# Designing a minibinder against protein-L-isoaspartate O-methyltransferase

The target is protein-L-isoaspartate O-methyltransferase from Bacteroidota, possibly only one domain of it.

Target sequence: MNDDIEQREARLKVIERIAKKNDFRADVMAAMEAVERHKFIAEHQQEKAYRDKPLPIDAGQTISQITTVAAQTNLLDLQKGQKVLEIGTGSGYQTAILLELGYEVYSMERIEKLHLLARENLNKTGYDKAVLVYGDGFEGLPQYAPYDGILITCAAPEIPEKLKEQLAIGGRMVVPVGVYLQKMTVVERISKDDYHTSFEGHYHFVPMLKGKISDI

Starting binder sequence: MKLEVDYEGLTEEQREMVAEFMEVFEEYEKAKEEYGDDVIIHNIDLPILRKAFDRFMKENGIEYVLR

In silico complex, binder last:
Amino acid sequence: MNDDIEQREARLKVIERIAKKNDFRADVMAAMEAVERHKFIAEHQQEKAYRDKPLPIDAGQTISQITTVAAQTNLLDLQKGQKVLEIGTGSGYQTAILLELGYEVYSMERIEKLHLLARENLNKTGYDKAVLVYGDGFEGLPQYAPYDGILITCAAPEIPEKLKEQLAIGGRMVVPVGVYLQKMTVVERISKDDYHTSFEGHYHFVPMLKGKISDI
Amino acid sequence: MKLEVDYEGLTEEQREMVAEFMEVFEEYEKAKEEYGDDVIIHNIDLPILRKAFDRFMKENGIEYVLR
């Protein structure tokens, strides 16, 4: 493997601790062990990679706490081969976790600098099979719909209606909802016109914003 | 942790948000006592939580004291 011994040992230790404190699926925890989180983090922050904390990345955004990534992934409740849309590619770490689980992954990022960063990180780590799209996450990707799962890694002010419509019947959307403090919300599409919504705790995420940003 | 605020002066929506924040503050205090000062729950540490609460209260024009 391409880990050095210290990074690998730290990763396995934090994942073991998270697994003991939570009732997450074994395949999710195995994916968390496999993906080298430190390779999605700036060089000057490498010593913090496995402290189970959110860390800053470019453009005022963050890579989520390891436990939060595991929790959102667990809530998706998908099986290998199923199709997932991720909103907020960020550094690409969550994207790599979804790919390690064997999902068919589509991922959107509205900030061009992060879209390019994620592509670089995913290529360098061998997680290059996702369809990465620079675009407005509120629109989703209807051309590839329906999705078995939709994972939103930014704070939506309300449940995004266009994304609900892109769920397959039986599919799940995992979304942090709220402006100031978020309720982790799971929306299940029961039938064409019927959805079930549940709440899975309070979280803090960066805002989900409309449109896309290009700097050059 | 104690909040001083005029609850009667709040809208129902504002009271609900204050209650949600206080619930998370209580969770954090329990976790801090059990696991130490650097605990992070669901992407939240105490500075983040205090800043989000202050932003909510300020944007809604609500005077308060949190001890």

The structures and binding outcomes described here all came from computer models, and none was measured in a laboratory.

## 1. Glu23Leu

The first edit, Glu23Leu, sat on the binder's first helix. It was expected to bind about as well as the start, which remained the best design so far. Glu23 had made only slight contact with the target's His202, and Leu23 made no lasting contact. With so little at stake there, swapping a charge for a greasy side chain changed little.

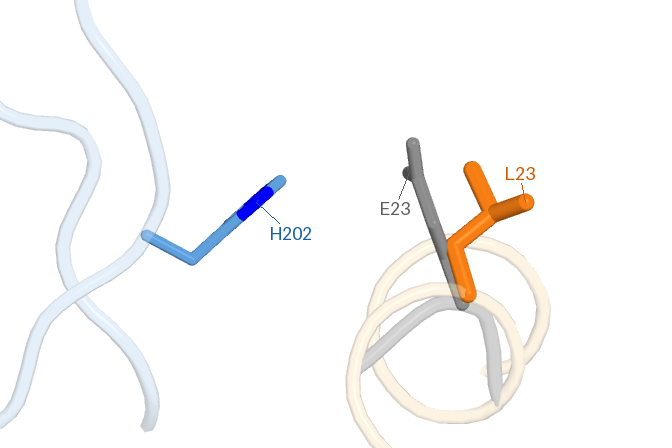
Binder edit Glu23Leu near the target's His202, with the old side chain in gray, the new one in orange and the target in blue. Each close-up shows one of several predicted models, with close polar atoms joined by dashes; the description keeps to bonds found in a majority of the models.

## 2. Phe21His, Asn43Leu and Glu59Asp

This step changed Phe21 on the first helix, Asn43 in the loop and Glu59 on the second helix. The edited design was expected to be a far weaker binder, so none of the edits was kept. Phe21 had lain against the target's Tyr180 and Leu181, and Glu59 had hydrogen-bonded to Tyr180. Asn43 had used its side chain to hydrogen-bond to Ser64, Thr68 and the backbone of Gln65 and His204. The model gave no reliable placement for the variant, so its new contacts can't be read. Leucine cannot make Asn43's side-chain hydrogen bonds, which probably hurt, but the three edits were not separated.

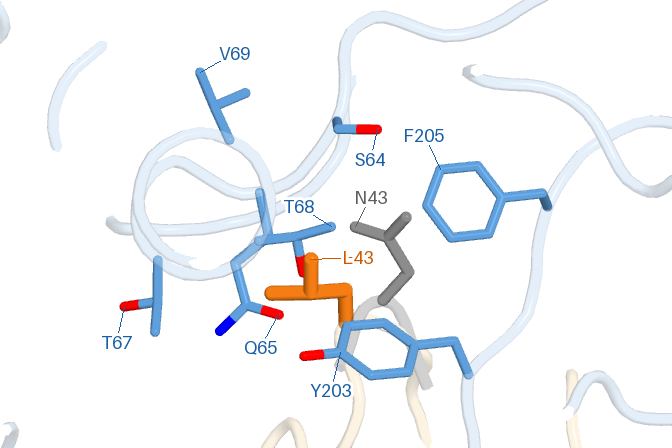
Binder edit Asn43Leu, laid onto the earlier design's pose, near the target's Ser64, Gln65 and Thr68.

## 3. Ile44Met

The edit Ile44Met fell in the binder's loop. The modelled interaction got stronger, and Met44 was carried forward in the new best design so far. Ile44 had touched the target's Tyr203 and His204; Met44 kept both and added Leu181. The longer, flexible methionine probably covered more of this mostly nonpolar patch. Elsewhere, Glu20 gained a hydrogen bond to His202, while Val24 lost its contact with Leu181 and Ile40 its contact with Pro54.

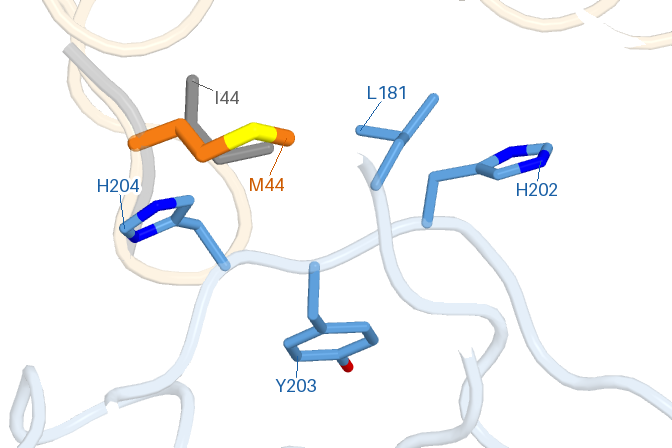
Binder edit Ile44Met near the target's Leu181, Tyr203 and His204.

## 4. Glu20Leu, Arg55Lys and Glu59Asp

Glu20Leu, on the first helix, was combined with Arg55Lys and Glu59Asp on the second. Together they were expected to make a weaker binder, and the Met44 design stayed in place. Glu20 had formed a salt bridge with the target's Lys183 and a hydrogen bond to His202. Leu20 rested against Leu181 and His202 instead, leaving Lys183 without its partner. Lys55 and Asp59 kept the contacts of the residues they replaced, all with Tyr180. The lost charge pairing is a likely reason for the decline, though this step alone can't prove it.

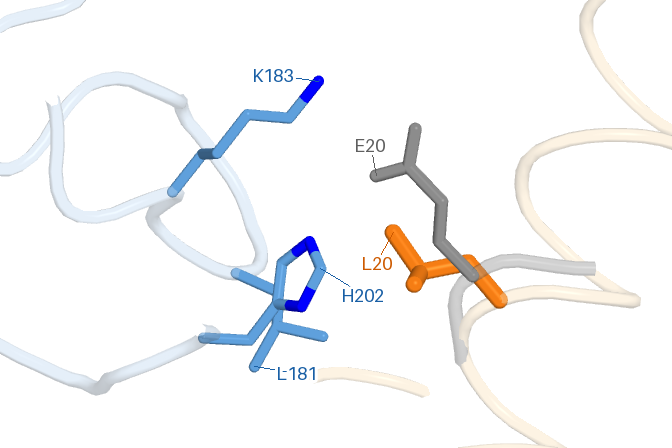
Binder edit Glu20Leu near the target's Lys183, His202 and Leu181.

## 5. Met44His and Glu59Val

Here the loop edit Met44His came with Glu59Val on the second helix. The pair was predicted to bind far more weakly, and neither edit was kept. His44 still touched the target's Tyr203 and His204 but lost Leu181. Val59 could not hydrogen-bond to Tyr180 through its side chain and only grazed it. Glu20's hydrogen bond to His202 also disappeared. Both edits removed contacts, so the blame can't be divided.

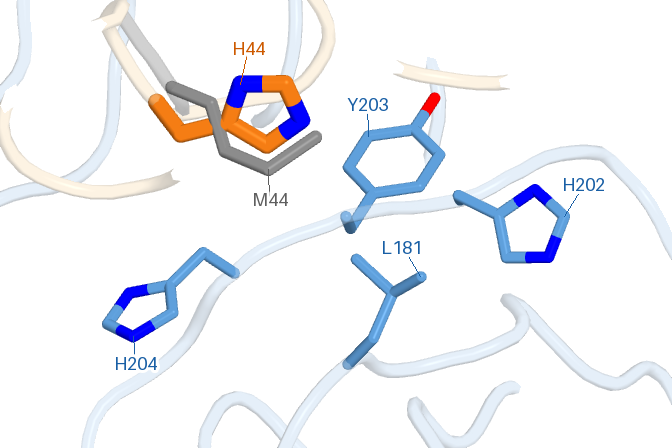
Binder edit Met44His near the target's Leu181, Tyr203 and His204.

## 6. Ile48Lys and Glu59Tyr

Both edits, Ile48Lys and Glu59Tyr, lay on the second helix. The modelled interaction became much weaker, and the best design so far was unchanged. Ile48 had been in contact with the target's His204; Lys48 left it and met Pro54 only lightly. Tyr59 still lay against Tyr180 but lost the hydrogen bond Glu59 had made. Putting a charged side chain in place of a nonpolar one at position 48 may have been costly, but the step doesn't isolate it.

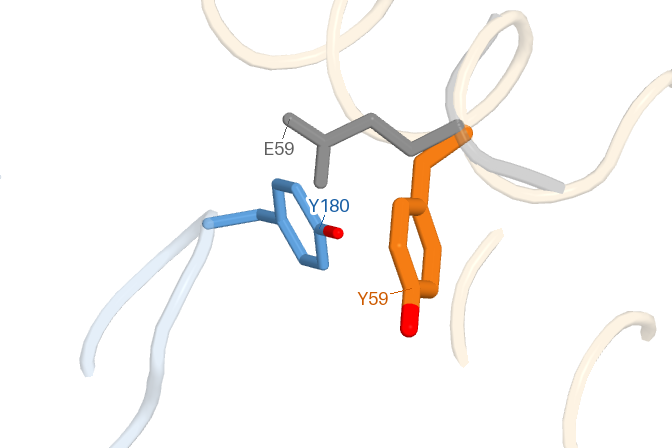
Binder edit Glu59Tyr near the target's Tyr180.

## 7. Val18Ile, Met44Ile and Ile48Val

Val18Ile on the first helix joined Met44Ile in the loop and Ile48Val on the second helix. This set was expected to be a weaker binder, and Met44 stayed. Ile44 again missed the target's Leu181 while holding Tyr203 and His204. Val48 kept Ile48's contact with His204, residue 18 had no lasting contact either way, and Ile40 regained Pro54. Met44Ile alone would simply undo step 3, so it probably explains at least part of the loss; the effects of the other two edits remain unknown.

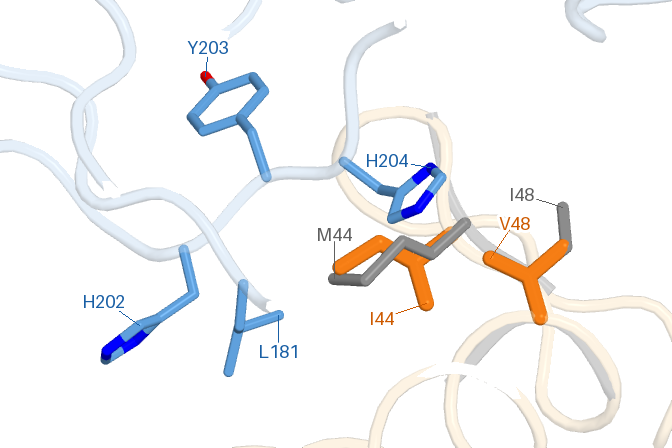
Binder edits Met44Ile and Ile48Val near the target's Leu181, Tyr203 and His204.

## 8. Arg55Lys and Glu59Asp

Arg55Lys and Glu59Asp, both on the second helix, were now tried without Glu20Leu. The design was expected to bind about as well as before, and the best design so far did not change. Lys55 still lay against the target's Tyr180, and Asp59 still hydrogen-bonded to it. Each edit preserved the side chain's charge, which probably made the swap easy to tolerate. Compared with step 4, this result traces that step's predicted loss to Glu20Leu.

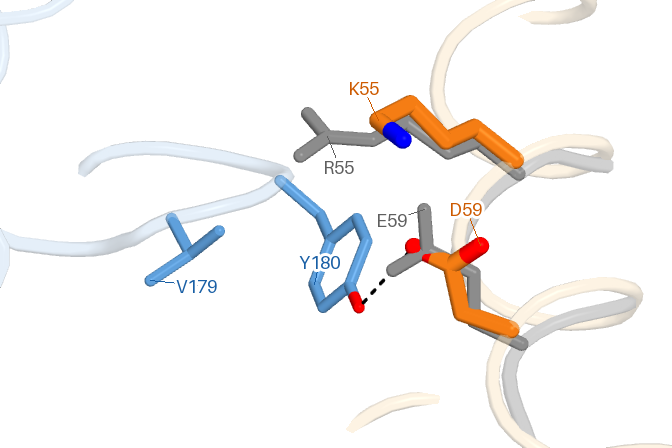
Binder edits Arg55Lys and Glu59Asp near the target's Tyr180 and Val179.

## 9. Ile40Leu, His42Tyr and Asn43His

Three neighboring loop residues changed at once: Ile40Leu, His42Tyr and Asn43His. The prediction was a far weaker binder, and all three edits were dropped. Leu40 lost the backbone hydrogen bond to the target's Gln65, and Tyr42 lost those to Gln65 and His204, keeping only a contact with His202. His43 touched Thr68 and Tyr203 but made none of Asn43's hydrogen bonds. The loss of this network probably mattered, though no single edit can be blamed.

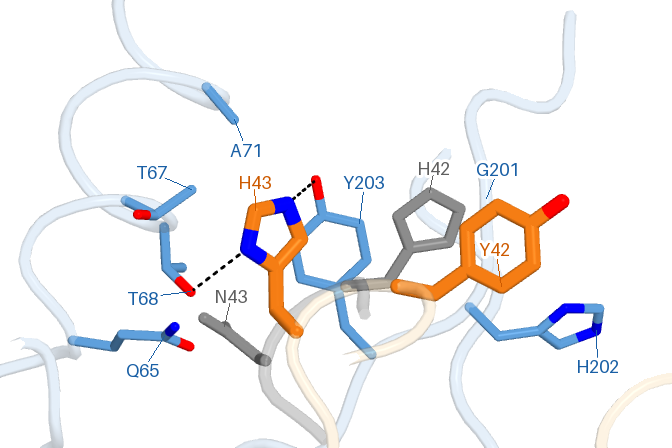
Binder edits His42Tyr and Asn43His near the target's Gln65, Thr68, His202 and Tyr203, with the old binder laid onto the new pose.

## 10. Ala52Lys and Arg55Glu

This step paired Ala52Lys with Arg55Glu on the second helix. The modelled interaction got weaker, so Ala52 and Arg55 stayed. Lys52 actually gained contact with the target's Tyr180 and His204, where Ala52 had only brushed Tyr180, and Glu55 still lay against Tyr180. Ile40 lost its contact with Lys53. The contacts near the edits don't explain the decline.

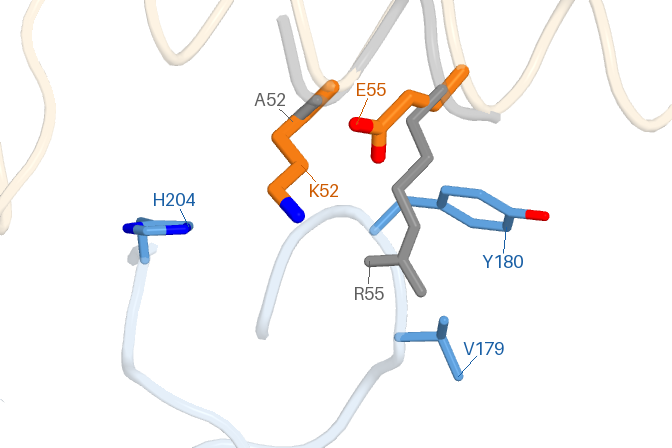
Binder edits Ala52Lys and Arg55Glu near the target's Tyr180 and His204.

## 11. Tyr35Glu and Ile40Val

Tyr35Glu, on the first helix, was tried with Ile40Val in the loop. The pair was expected to be a stronger binder, and both edits were carried forward. Tyr35 had only lightly met the target's Lys21, while Glu35 formed a salt bridge with it. Val40 kept Ile40's contacts with Lys53 and Gln65, including the backbone hydrogen bond to Gln65. The new pairing of opposite charges is the likelier source of the gain, but the edits were not tested apart.

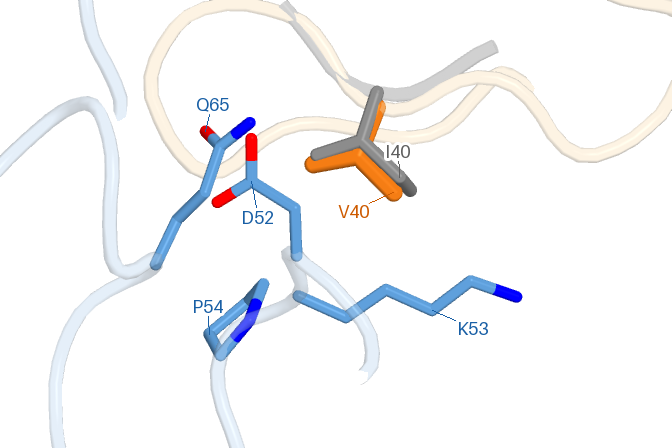
Binder edit Ile40Val near the target's Lys53 and Gln65.

## 12. Asp38Glu and Asn43Val

Two loop edits were made, Asp38Glu and Asn43Val. They were predicted to leave a far weaker binder, and the best design so far was kept. Val43 retained a backbone hydrogen bond to the target's Gln65 and touched Pro54, Gln65, Thr68 and Tyr203, but lost every side-chain hydrogen bond of Asn43. Val40 and His42 also lost their backbone hydrogen bonds to Gln65, although His42 gained one to Tyr203. Glu38 lost Asp38's faint contact with Lys53. Valine's nonpolar side chain probably could not make up for the lost polar contacts.

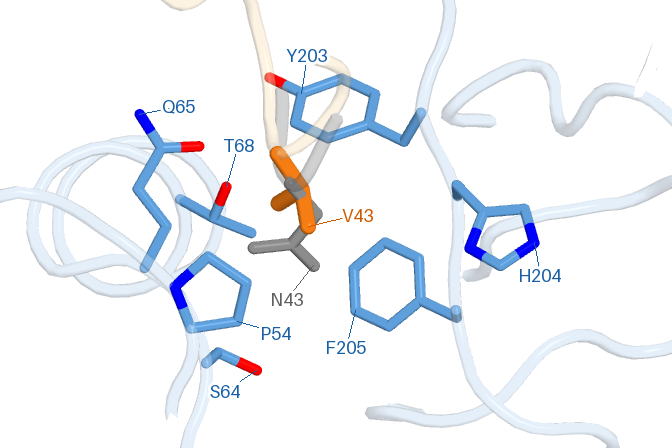
Binder edit Asn43Val near the target's Ser64, Gln65, Thr68 and Tyr203.

## 13. Glu23Asp, Met44Gln and Ala52Ser

Glu23Asp on the first helix, Met44Gln in the loop and Ala52Ser on the second helix were combined. The result was expected to be a weaker binder, and none of the three was adopted. Gln44 held the target's Tyr203 and His204 but lost Leu181, which Val24 now touched. Ser52 made the same slight contacts as Ala52, and Asp23 lost Glu23's light one with His202. Glu20's hydrogen bond to His202 vanished too. A polar side chain at position 44 may suit Leu181 poorly, though the edits were not separated.

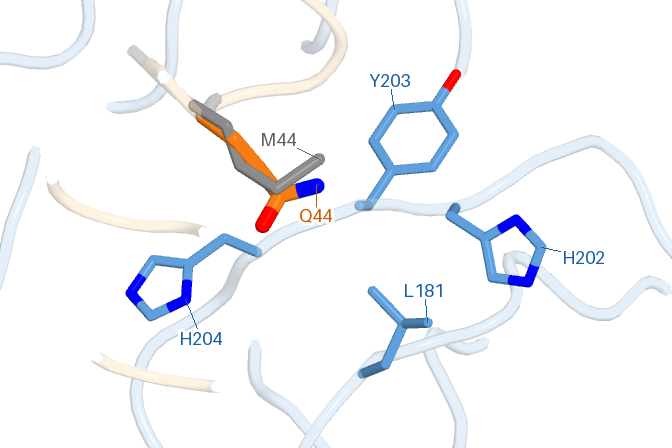
Binder edit Met44Gln near the target's Leu181, Tyr203 and His204.

## 14. Glu59Asp

Glu59Asp was made alone on the second helix. The variant was expected to bind about equally well, and Glu59 stayed. Asp59 kept both the hydrogen bond to the target's Tyr180 and the contact with it. The shorter side chain carries the same charge, which fits the unchanged prediction.

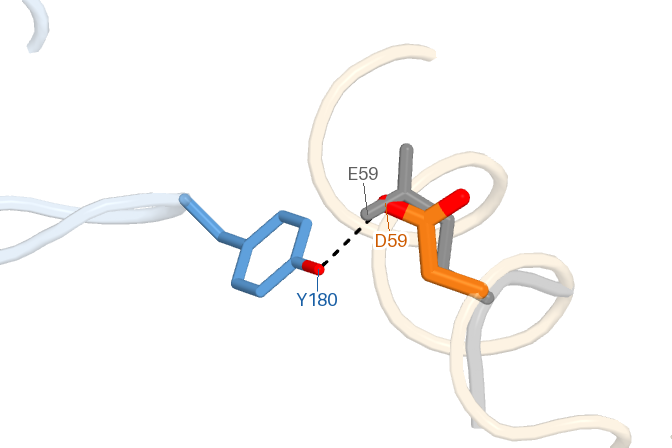
Binder edit Glu59Asp near the target's Tyr180.

## 15. Glu20Met and Glu23Ala

Glu20Met and Glu23Ala both altered the first helix. The modelled interaction became far weaker, and both glutamates were retained. Glu20 had been bound to the target's Lys183 and His202, whereas Glu23 had only skimmed His202. The variant's placement was too uncertain to read its contacts. Methionine cannot form a salt bridge with Lys183, a probable part of the loss, but alanine's share is unknown.

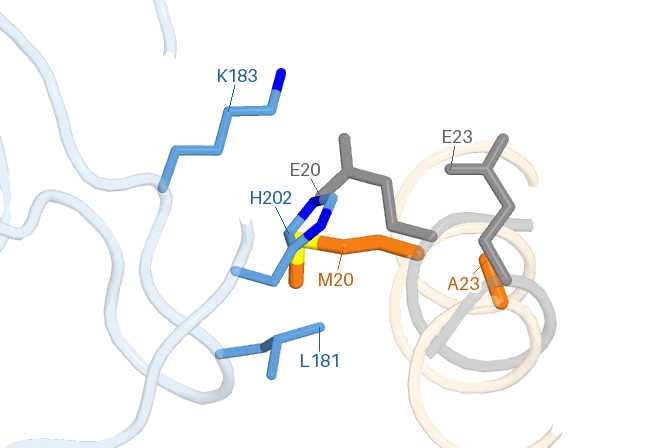
Binder edits Glu20Met and Glu23Ala, laid onto the earlier design's pose, near the target's Lys183 and His202.

## 16. Met17Glu, His42Gly and Ala52Ile

Met17Glu on the first helix, His42Gly in the loop and Ala52Ile on the second helix were made together. This design was expected to be a stronger binder, and all three edits were carried forward. Ile52 settled against the target's Tyr180 and His204, and Glu17 made faint contact with Tyr180 and Leu181. Gly42 lost His42's side-chain contacts with His202 and Tyr203 but kept the backbone hydrogen bonds to Gln65 and His204. Glu20 lost its contacts with His202. The larger nonpolar surface of Ile52 may have helped, but the gain belongs to the set.

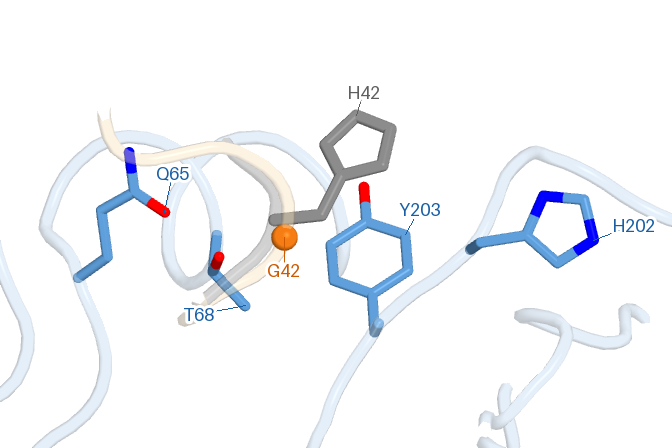
Binder edit His42Gly near the target's Gln65, His202 and Tyr203.

## 17. Glu35Tyr, Gly42His and Met44Ile

Glu35Tyr on the first helix was joined by Gly42His and Met44Ile in the loop, each restoring the starting residue. The trio was predicted to bind far more weakly, and the design from step 16 remained the best so far. Tyr35 lay against the target's Lys21 but lost the salt bridge, and Ile44 lost Leu181. His42 recovered its contacts with His202 and Tyr203, and Glu20 touched His202 again. Those recovered contacts did not offset the rest; losing the charge pair with Lys21 probably contributed.

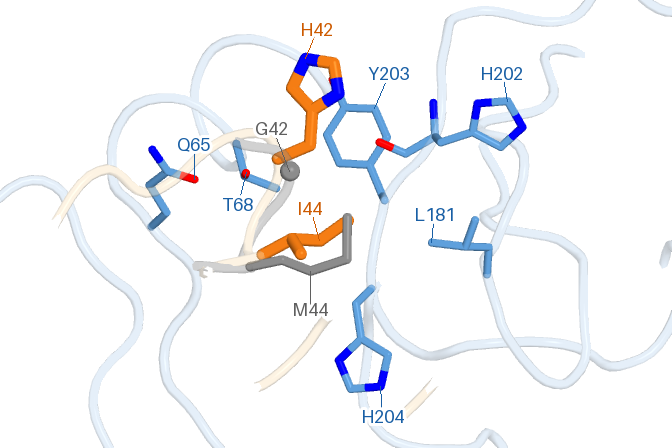
Binder edits Gly42His and Met44Ile near the target's Gln65, Leu181, His202 and Tyr203.

## The final design

The overall best was the design from step 16, which was expected to be a far stronger binder than the start. It carried Met17Glu, Tyr35Glu, Ile40Val, His42Gly, Ile44Met and Ala52Ile.

Final binder sequence: MKLEVDYEGLTEEQREEVAEFMEVFEEYEKAKEEEGDDVVIGNMDLPILRKIFDRFMKENGIEYVLR

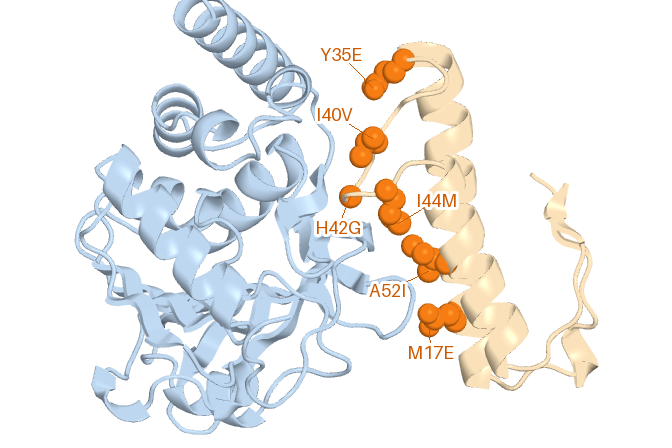
The whole final complex, with the target in pale blue, the binder in pale orange and the side chains that differ from the start as orange spheres.

## What this target wants from a binder

The predictions favor acidic residues on the first helix facing the target's lysines. Glu20 pairs with Lys183, and replacing it with leucine was the cause of a predicted loss. Glu35 pairs with Lys21, though its benefit was only seen alongside Ile40Val.

In the loop, they favor keeping Asn43, whose side chain hydrogen-bonds to Ser64, Thr68 and the backbone of Gln65 and His204. Leucine, histidine and valine there all came with large predicted losses, but always beside other edits. Position 44 favors methionine, which reaches Leu181, Tyr203 and His204; isoleucine was weaker, and histidine and glutamine appeared only in weaker combinations. Valine or isoleucine at 40 and glycine or histidine at 42 can keep the backbone hydrogen bonds to Gln65.

Around Tyr180, the second helix favors an acid at 59, where glutamate and aspartate were interchangeable. Arginine at 55 could become lysine, in a pair with Glu59Asp, without a predicted cost. A nonpolar isoleucine at 52 looks promising, though it was tested only within a set. Phe21 also lies against Tyr180 and Leu181, and its one replacement, histidine, came in a much weaker combination.

The main things to avoid are trading away the acids that meet Lys183 and Lys21, and disturbing the loop's hydrogen bonds. More contact is not enough by itself: Lys52 gained contacts in a weaker design, and Gly42 lost them in a stronger one.